Client: The target is an FHA domain-containing protein from Inquilinus sp.: MGDRVQSIVIGRDERCDLIISSYFASRRHAVVEKRRDRFILTDESSNGTFVVPRQSAEIYLKRESLPLIGRGTISLGAAPGGDDAHTIDYAIGPPD

The starting nanobody, numbered sequentially along its chain, is: EVQLVESGGGLVQAGGSLRLSCVASGINDSSKLMAWYRQPPGNERDWVATIFEDLVILADSVKGRFTVSRDNAKNTLYLQMNSLEPEDTATYYCWDNDGDIWGQGTLVTVSS

Co-folded model of the target and the binder:
Amino acid sequence: MGDRVQSIVIGRDERCDLIISSYFASRRHAVVEKRRDRFILTDESSNGTFVVPRQSAEIYLKRESLPLIGRGTISLGAAPGGDDAHTIDYAIGPPD
Amino acid sequence: EVQLVESGGGLVQAGGSLRLSCVASGINDSSKLMAWYRQPPGNERDWVATIFEDLVILADSVKGRFTVSRDNAKNTLYLQMNSLEPEDTATYYCWDNDGDIWGQGTLVTVSS
Repeated sequence: MGDRVQSIVIGRDERCDLIISSYFASRRHAVVEKRRDRFILTDESSNGTFVVPRQSAEIYLKRESLPLIGRGTISLGAAPGGDDAHTIDYAIGPPD
Repeated sequence: EVQLVESGGGLVQAGGSLRLSCVASGINDSSKLMAWYRQPPGNERDWVATIFEDLVILADSVKGRFTVSRDNAKNTLYLQMNSLEPEDTATYYCWDNDGDIWGQGTLVTVSS
């Protein structure tokens, strides 16, 4: 069985795979890694990463990892709902 | 060799819709990471959306208005833009990770 590791680097740096112009985001903020059938989000930032899975409590990651399942939001460096919070929506599978 | 060609841009009134297409040639079917960016006139390029296998990530500014999809059989990435606003005026670029390449861009102008 072939296991092919692929990842996306999220941050302010132009070398990132997903470039976010957020004031609170680090240059290299977080990484989402695909391993077989799972997406693993790992925080590498100064200010942390906030994850709010759909209909679930907020999870704060500081140099920690979390499997992404279903749908939800990710906020880079600031809690969601703040003036400068940049949230991004994640969805795995069909849109609905 | 990989090439990306965007199309579907144009002039549209606020509240309108457009669908952008990005056709990849020379890419095998295993391209797993593609994205849409946009550059408003006189501003820096901003991230809009990413598709990474079956994971879709959208910028908050376009949530609920834009949808990303792709047709692997046609090697085409789509950006469906609804409820367009003047602030969406920009050149929209397609990016593909496999070749680390960008398309030429397609201009979207949203008038009041």

Consultant: All structures and binding effects here come from computational prediction, with none measured in a laboratory.

Client: Does the V56L mutant represent an improvement in binding?

Consultant: No, predicted binding is neither better nor worse. Binder position 56, in CDR2, makes a backbone hydrogen bond with target A91, which either residue can supply. The starting design remains the parent.

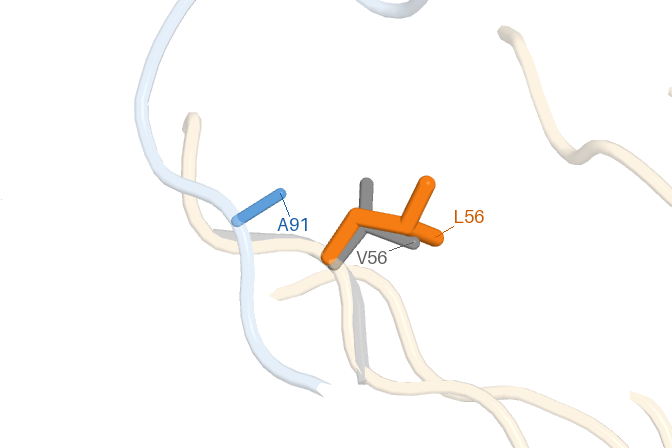
V56L beside target A91, with the old side chain gray, the new one orange and target residues blue. In every panel, a dashed line is a polar contact in that particular model; a bond that most other predictions lack is treated as absent in the text.

Client: Is E53Q likely to make the binder stickier?

Consultant: No, it is predicted to be less sticky. E53 in CDR2 forms a salt bridge with target K34. Glutamine still hydrogen-bonds to that lysine, so the missing charge probably matters. Binder L33 and F52 also lose contact with target D17 and K34, respectively.

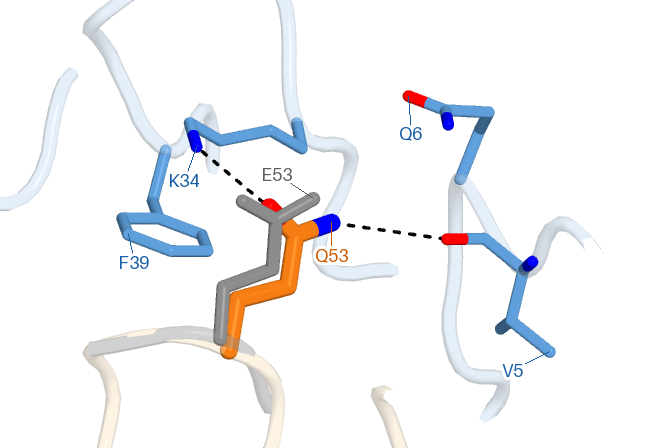
E53Q with target Q6, K34 and F39.

Client: Before I put D54Y on the order sheet, does it hurt binding?

Consultant: No, the prediction is essentially neutral, and D54 stays. Tyrosine keeps this CDR2 position's backbone bond to target G93, hydrogen-bonds to the target's D37 backbone, and lies against its K34, F39 and I92 through P95. The contacts don't explain why this brings no gain.

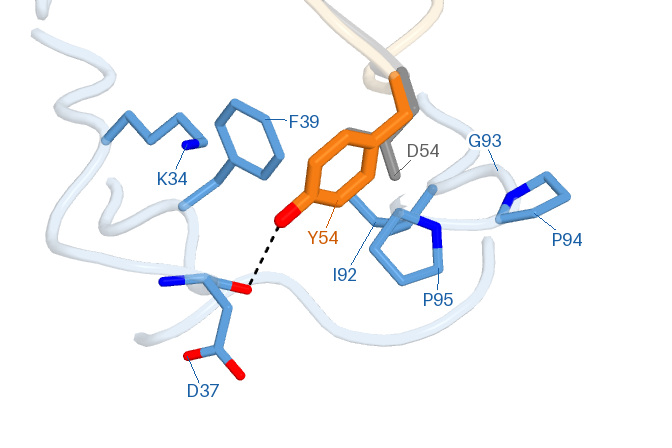
D54Y with target K34, D37, F39 and I92 through P95.

Client: How would you classify L55G: enhancing, neutral or detrimental?

Consultant: Strongly detrimental to predicted affinity. L55 in CDR2 rests against target F39 and I92, two hydrophobic strand residues. Glycine has no side chain to cover them, and the mutant has no reliable binding arrangement.

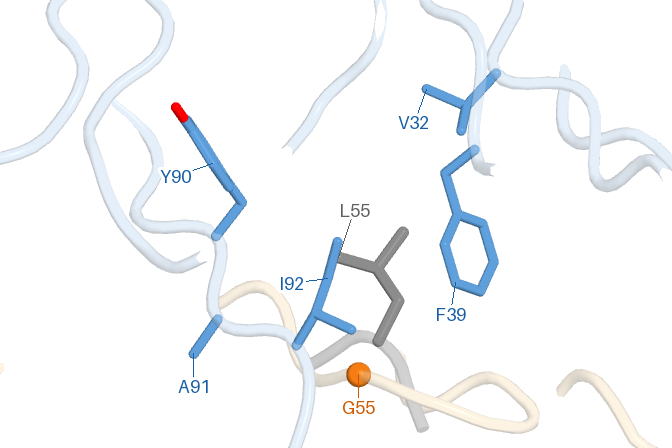
L55G laid onto the parent's pose, near target F39 and I92.

Client: Does L55F improve binding?

Consultant: No, it is a large predicted regression, and the binder's placement becomes uncertain. Phenylalanine is hydrophobic too, but its rigid ring may not fit where leucine meets target F39 and I92.

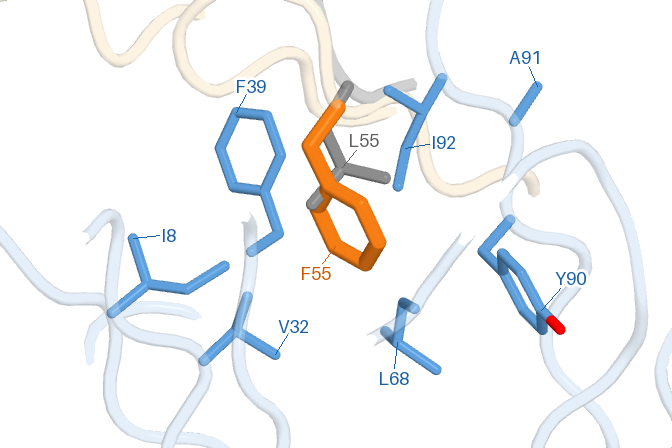
L55F with target V32, F39, Y90 and I92.

Client: Is L55E likely to be stickier?

Consultant: No, it is expected to be far less sticky, with no dependable complex to inspect. Putting a carboxylate against target F39 and I92 would presumably strip away its water without offering a compensating partner.

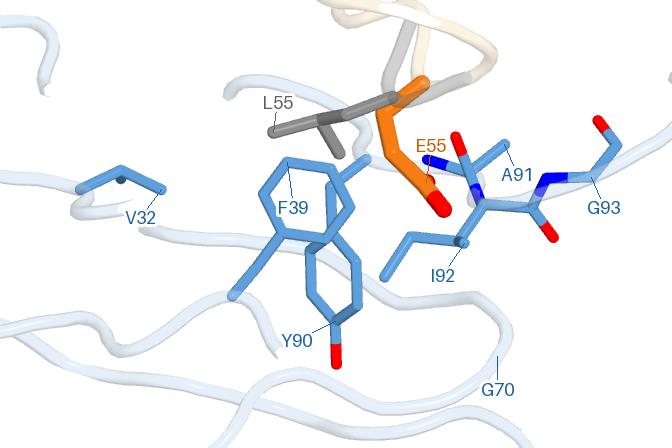
L55E overlaid on the parent's pose, near target F39 and I92.

Client: Before I order E53P, does it hurt binding?

Consultant: Yes, predicted binding suffers badly, and no convincing docked structure emerges. Proline cannot make the salt bridge to target K34. It fares worse than glutamine, perhaps because its ring also constrains the CDR2 backbone.

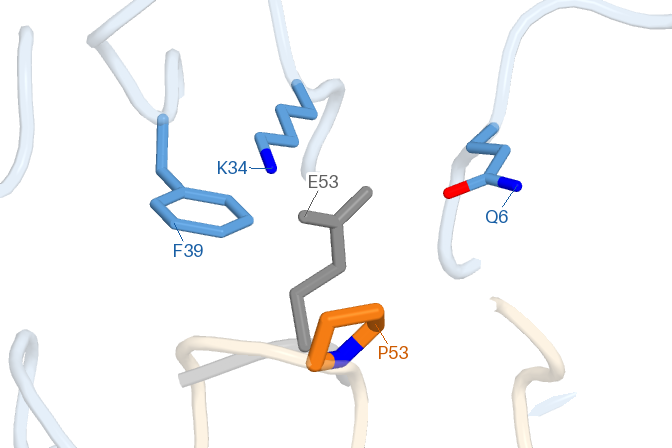
E53P with target Q6, K34 and F39.

Client: Is I57Q enhancing, neutral or detrimental?

Consultant: Severely detrimental in the prediction. I57 in CDR2 nestles against target L18 and I88. The mutant cannot be placed with confidence, but a polar amide is plausibly a poor match for those greasy side chains.

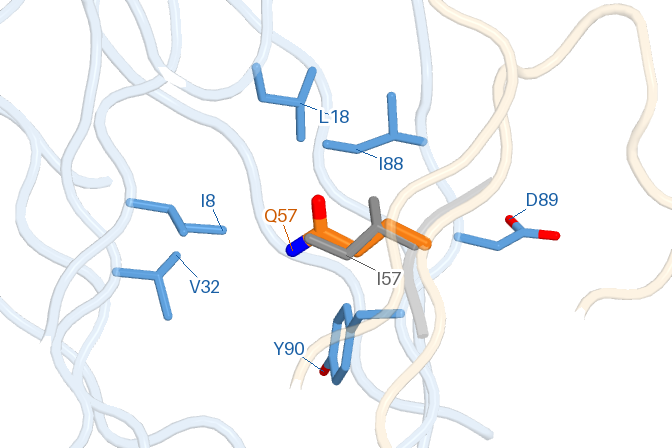
I57Q laid onto the parent's pose, near target L18 and I88.

Client: Does L55S represent an improvement?

Consultant: No, a large computed regression, again without a trustworthy pose. Small, polar serine probably cannot replace leucine against target F39 and I92. This parent seems to need both the shape and the hydrophobicity of leucine.

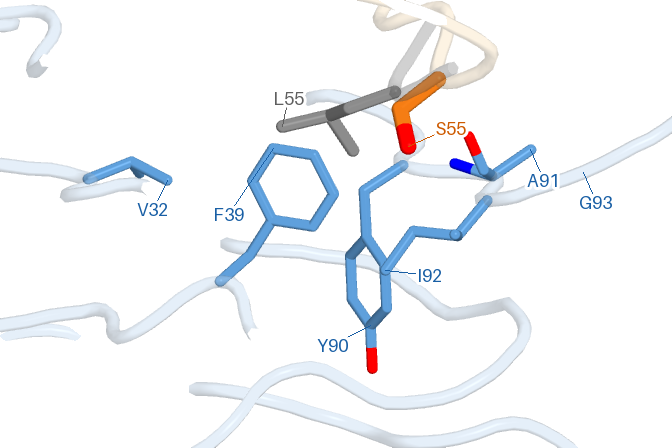
L55S overlaid on the parent's pose, near target F39 and I92.

Client: Would L58I make the binder stickier?

Consultant: No, predicted binding is about unchanged, so L58 stays. Both residues link the CDR2 backbone to the backbone of target D89. Isoleucine also leans on D89, to no evident benefit.

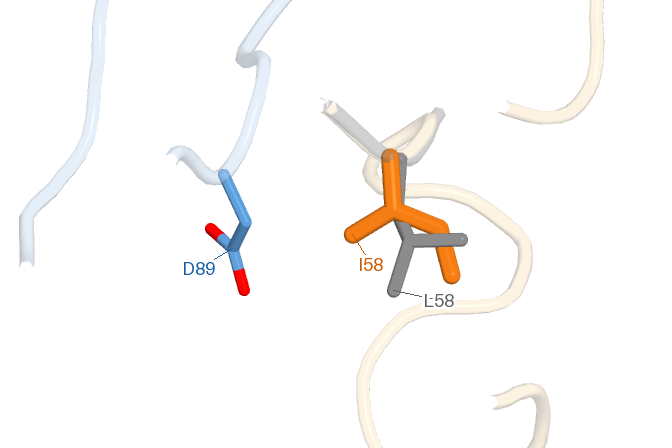
L58I beside target D89.

Client: Before D54G goes on the order sheet, does it hurt?

Consultant: Yes, modelled binding suffers. The backbone bond to target G93 disappears, and glycine only grazes the nearby surface. Its flexibility may let this part of CDR2 slip out of alignment.

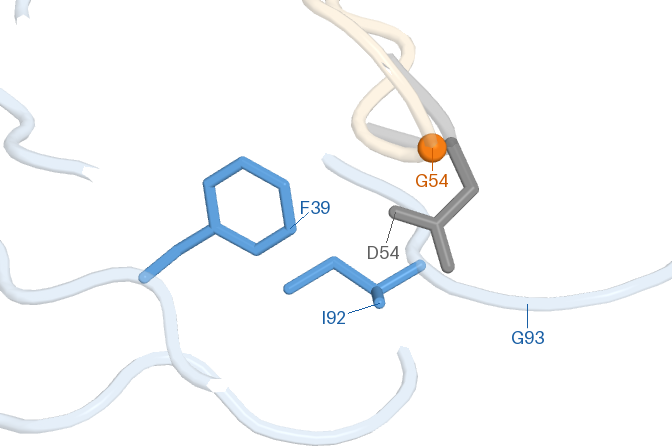
D54G with target F39, I92 and G93.

Client: How would you classify the effect of D54N on affinity?

Consultant: Strongly enhancing, by prediction, and this mutant becomes the parent. Asparagine keeps the backbone bond to target G93, adds a hydrogen bond to that residue's backbone, and settles against target F39, G93 and P94. Its amide can donate a hydrogen bond, which aspartate's carboxylate cannot. Tyrosine and glycine also remove the charge without helping, so this particular fit is the likelier explanation.

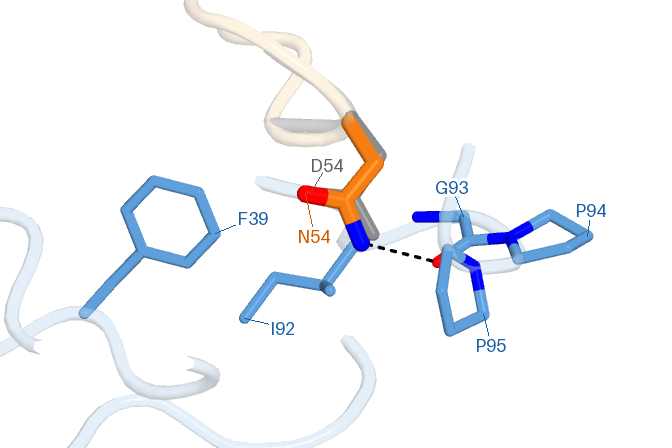
D54N with target F39, G93 and P94.

Client: Does N97E improve on that parent?

Consultant: No, it is a predicted regression. N97 in CDR3 hydrogen-bonds to target D17, a loop residue. Glutamate instead puts a negative charge beside that aspartate, and repulsion probably outweighs a new contact between binder N54 and target P95.

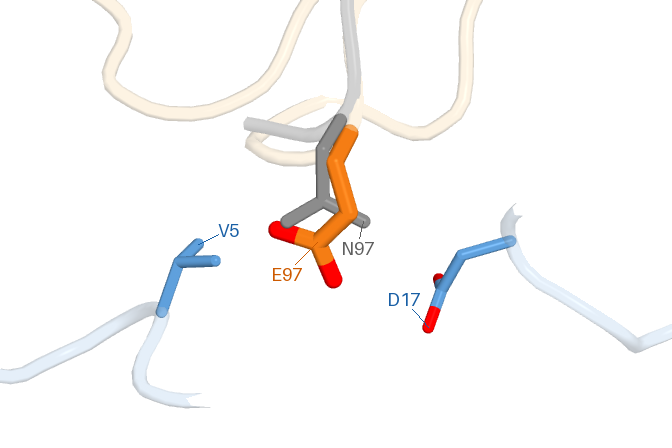
N97E with target V5 and D17.

Client: Is T50K likely to add stickiness?

Consultant: No, weaker binding is expected. T50 in CDR2 only brushes target I8 and L18. Lysine presses on L18 and hydrogen-bonds to the target's D17 backbone, but binder Y37 loses its bond to target I19, while binder L33 and W47 lose contact with target D17 and I88, respectively. The longer side chain may crowd its neighbours.

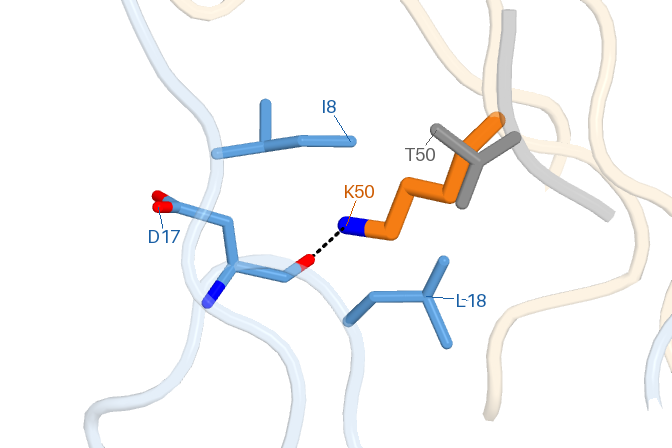
T50K with target I8, D17 and L18.

Client: Before I order N97K, does it hurt binding?

Consultant: No, it is predicted to help, and it joins D54N in the parent. The hydrogen bond to target D17 gives way to a salt bridge with close packing, and lysine also bonds to the backbone of target S7. Elsewhere, binder Y37 gains packing against target I19, while binder L33 and D60 lose theirs against target D17 and T87. Given glutamate's opposite result, charge complementarity is a likely cause.

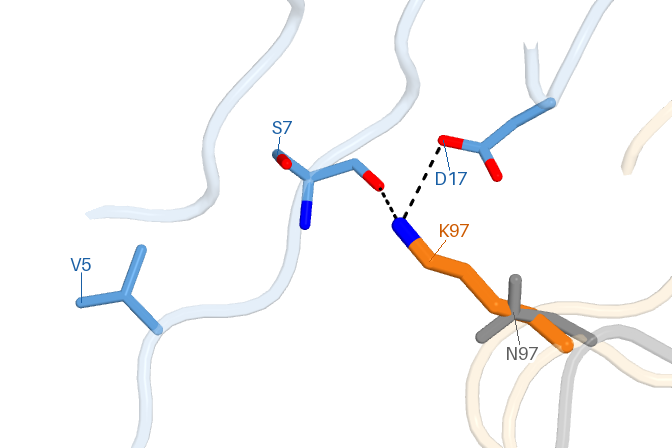
N97K with target V5, S7 and D17.

Client: Is L58Y enhancing, neutral or detrimental?

Consultant: Detrimental to computed affinity. The backbone bond to target D89 survives, the ring adds no contact, and binder Y37 loses its packing against target I19. The local contacts offer no clear explanation.

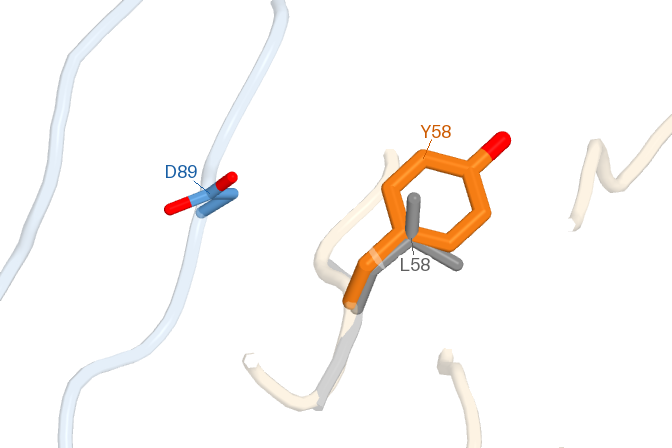
L58Y beside target D89.

Client: Does I57L represent an improvement?

Consultant: Yes, a predicted improvement, and it is carried into the parent. Leucine keeps the contacts with target L18 and I88 and also reaches target Y90, while binder D60 regains packing against target T87. Moving the side chain's branch point seems to improve the fit while preserving the hydrophobicity that glutamine lacks.

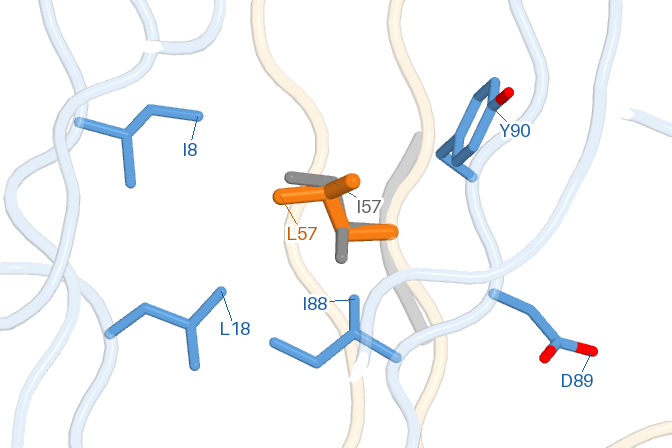
I57L with target L18, I88 and Y90.

Client: On this parent, is L55G likely to make the binder stickier?

Consultant: No, predicted binding is about unchanged, so L55 stays. Glycine gives up leucine's hold on target F39 and I92 and only skims A91 and I92. Binder F52 now meets target I92, leaving target Q6, S7 and K34, which may partly compensate. The same mutation is very damaging in the starting design, so the improved interface presumably depends less on L55. None of the retained mutations can be singled out for that tolerance.

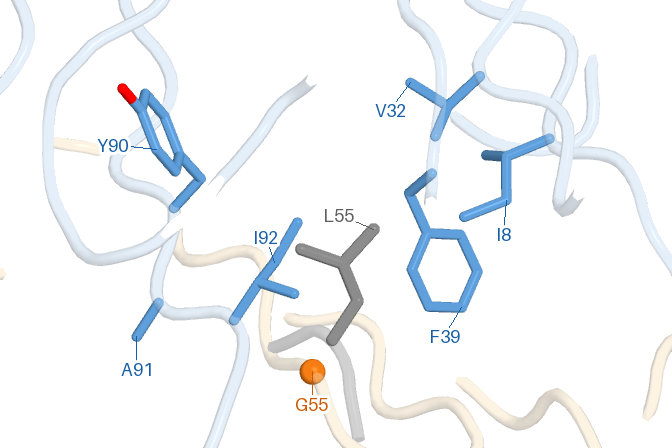
L55G with target F39, A91 and I92.

Client: Which design is best overall?

Consultant: D54N+I57L+N97K, which has a confidently modelled interface and is predicted to bind far better than the start: EVQLVESGGGLVQAGGSLRLSCVASGINDSSKLMAWYRQPPGNERDWVATIFENLVLLADSVKGRFTVSRDNAKNTLYLQMNSLEPEDTATYYCWDKDGDIWGQGTLVTVSS

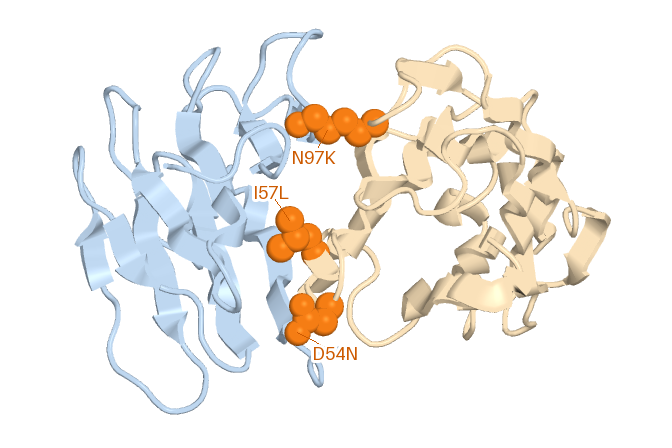
The whole final complex, with the target pale blue, the binder pale orange and the side chains of D54N+I57L+N97K as orange spheres.

Client: What does this target want from a binder?

Consultant: The predictions favor a binder whose CDR2 and adjoining framework run alongside the target's strand, with backbone bonds from binder positions 54, 56, 58 and 60 to target G93, A91, D89 and T87. Conservative swaps at 56 and 58 make little difference, whereas 54 prefers asparagine.

They also favor well-fitted hydrophobic side chains: leucine at binder 57 against target L18, I88 and Y90, and leucine at 55 against target F39 and I92, although the best design tolerates glycine there. Charges should be complementary, with glutamate at binder 53 for target K34 and lysine at 97 for target D17. Binder Y37, W47, F52 and K63 contribute contacts too, but no mutant tests them directly.

On the binder, the predictions argue against glutamine or proline at 53, glycine at 54, polar residues at 55 or 57, phenylalanine at 55, tyrosine at 58, lysine at 50 and a negative charge at 97.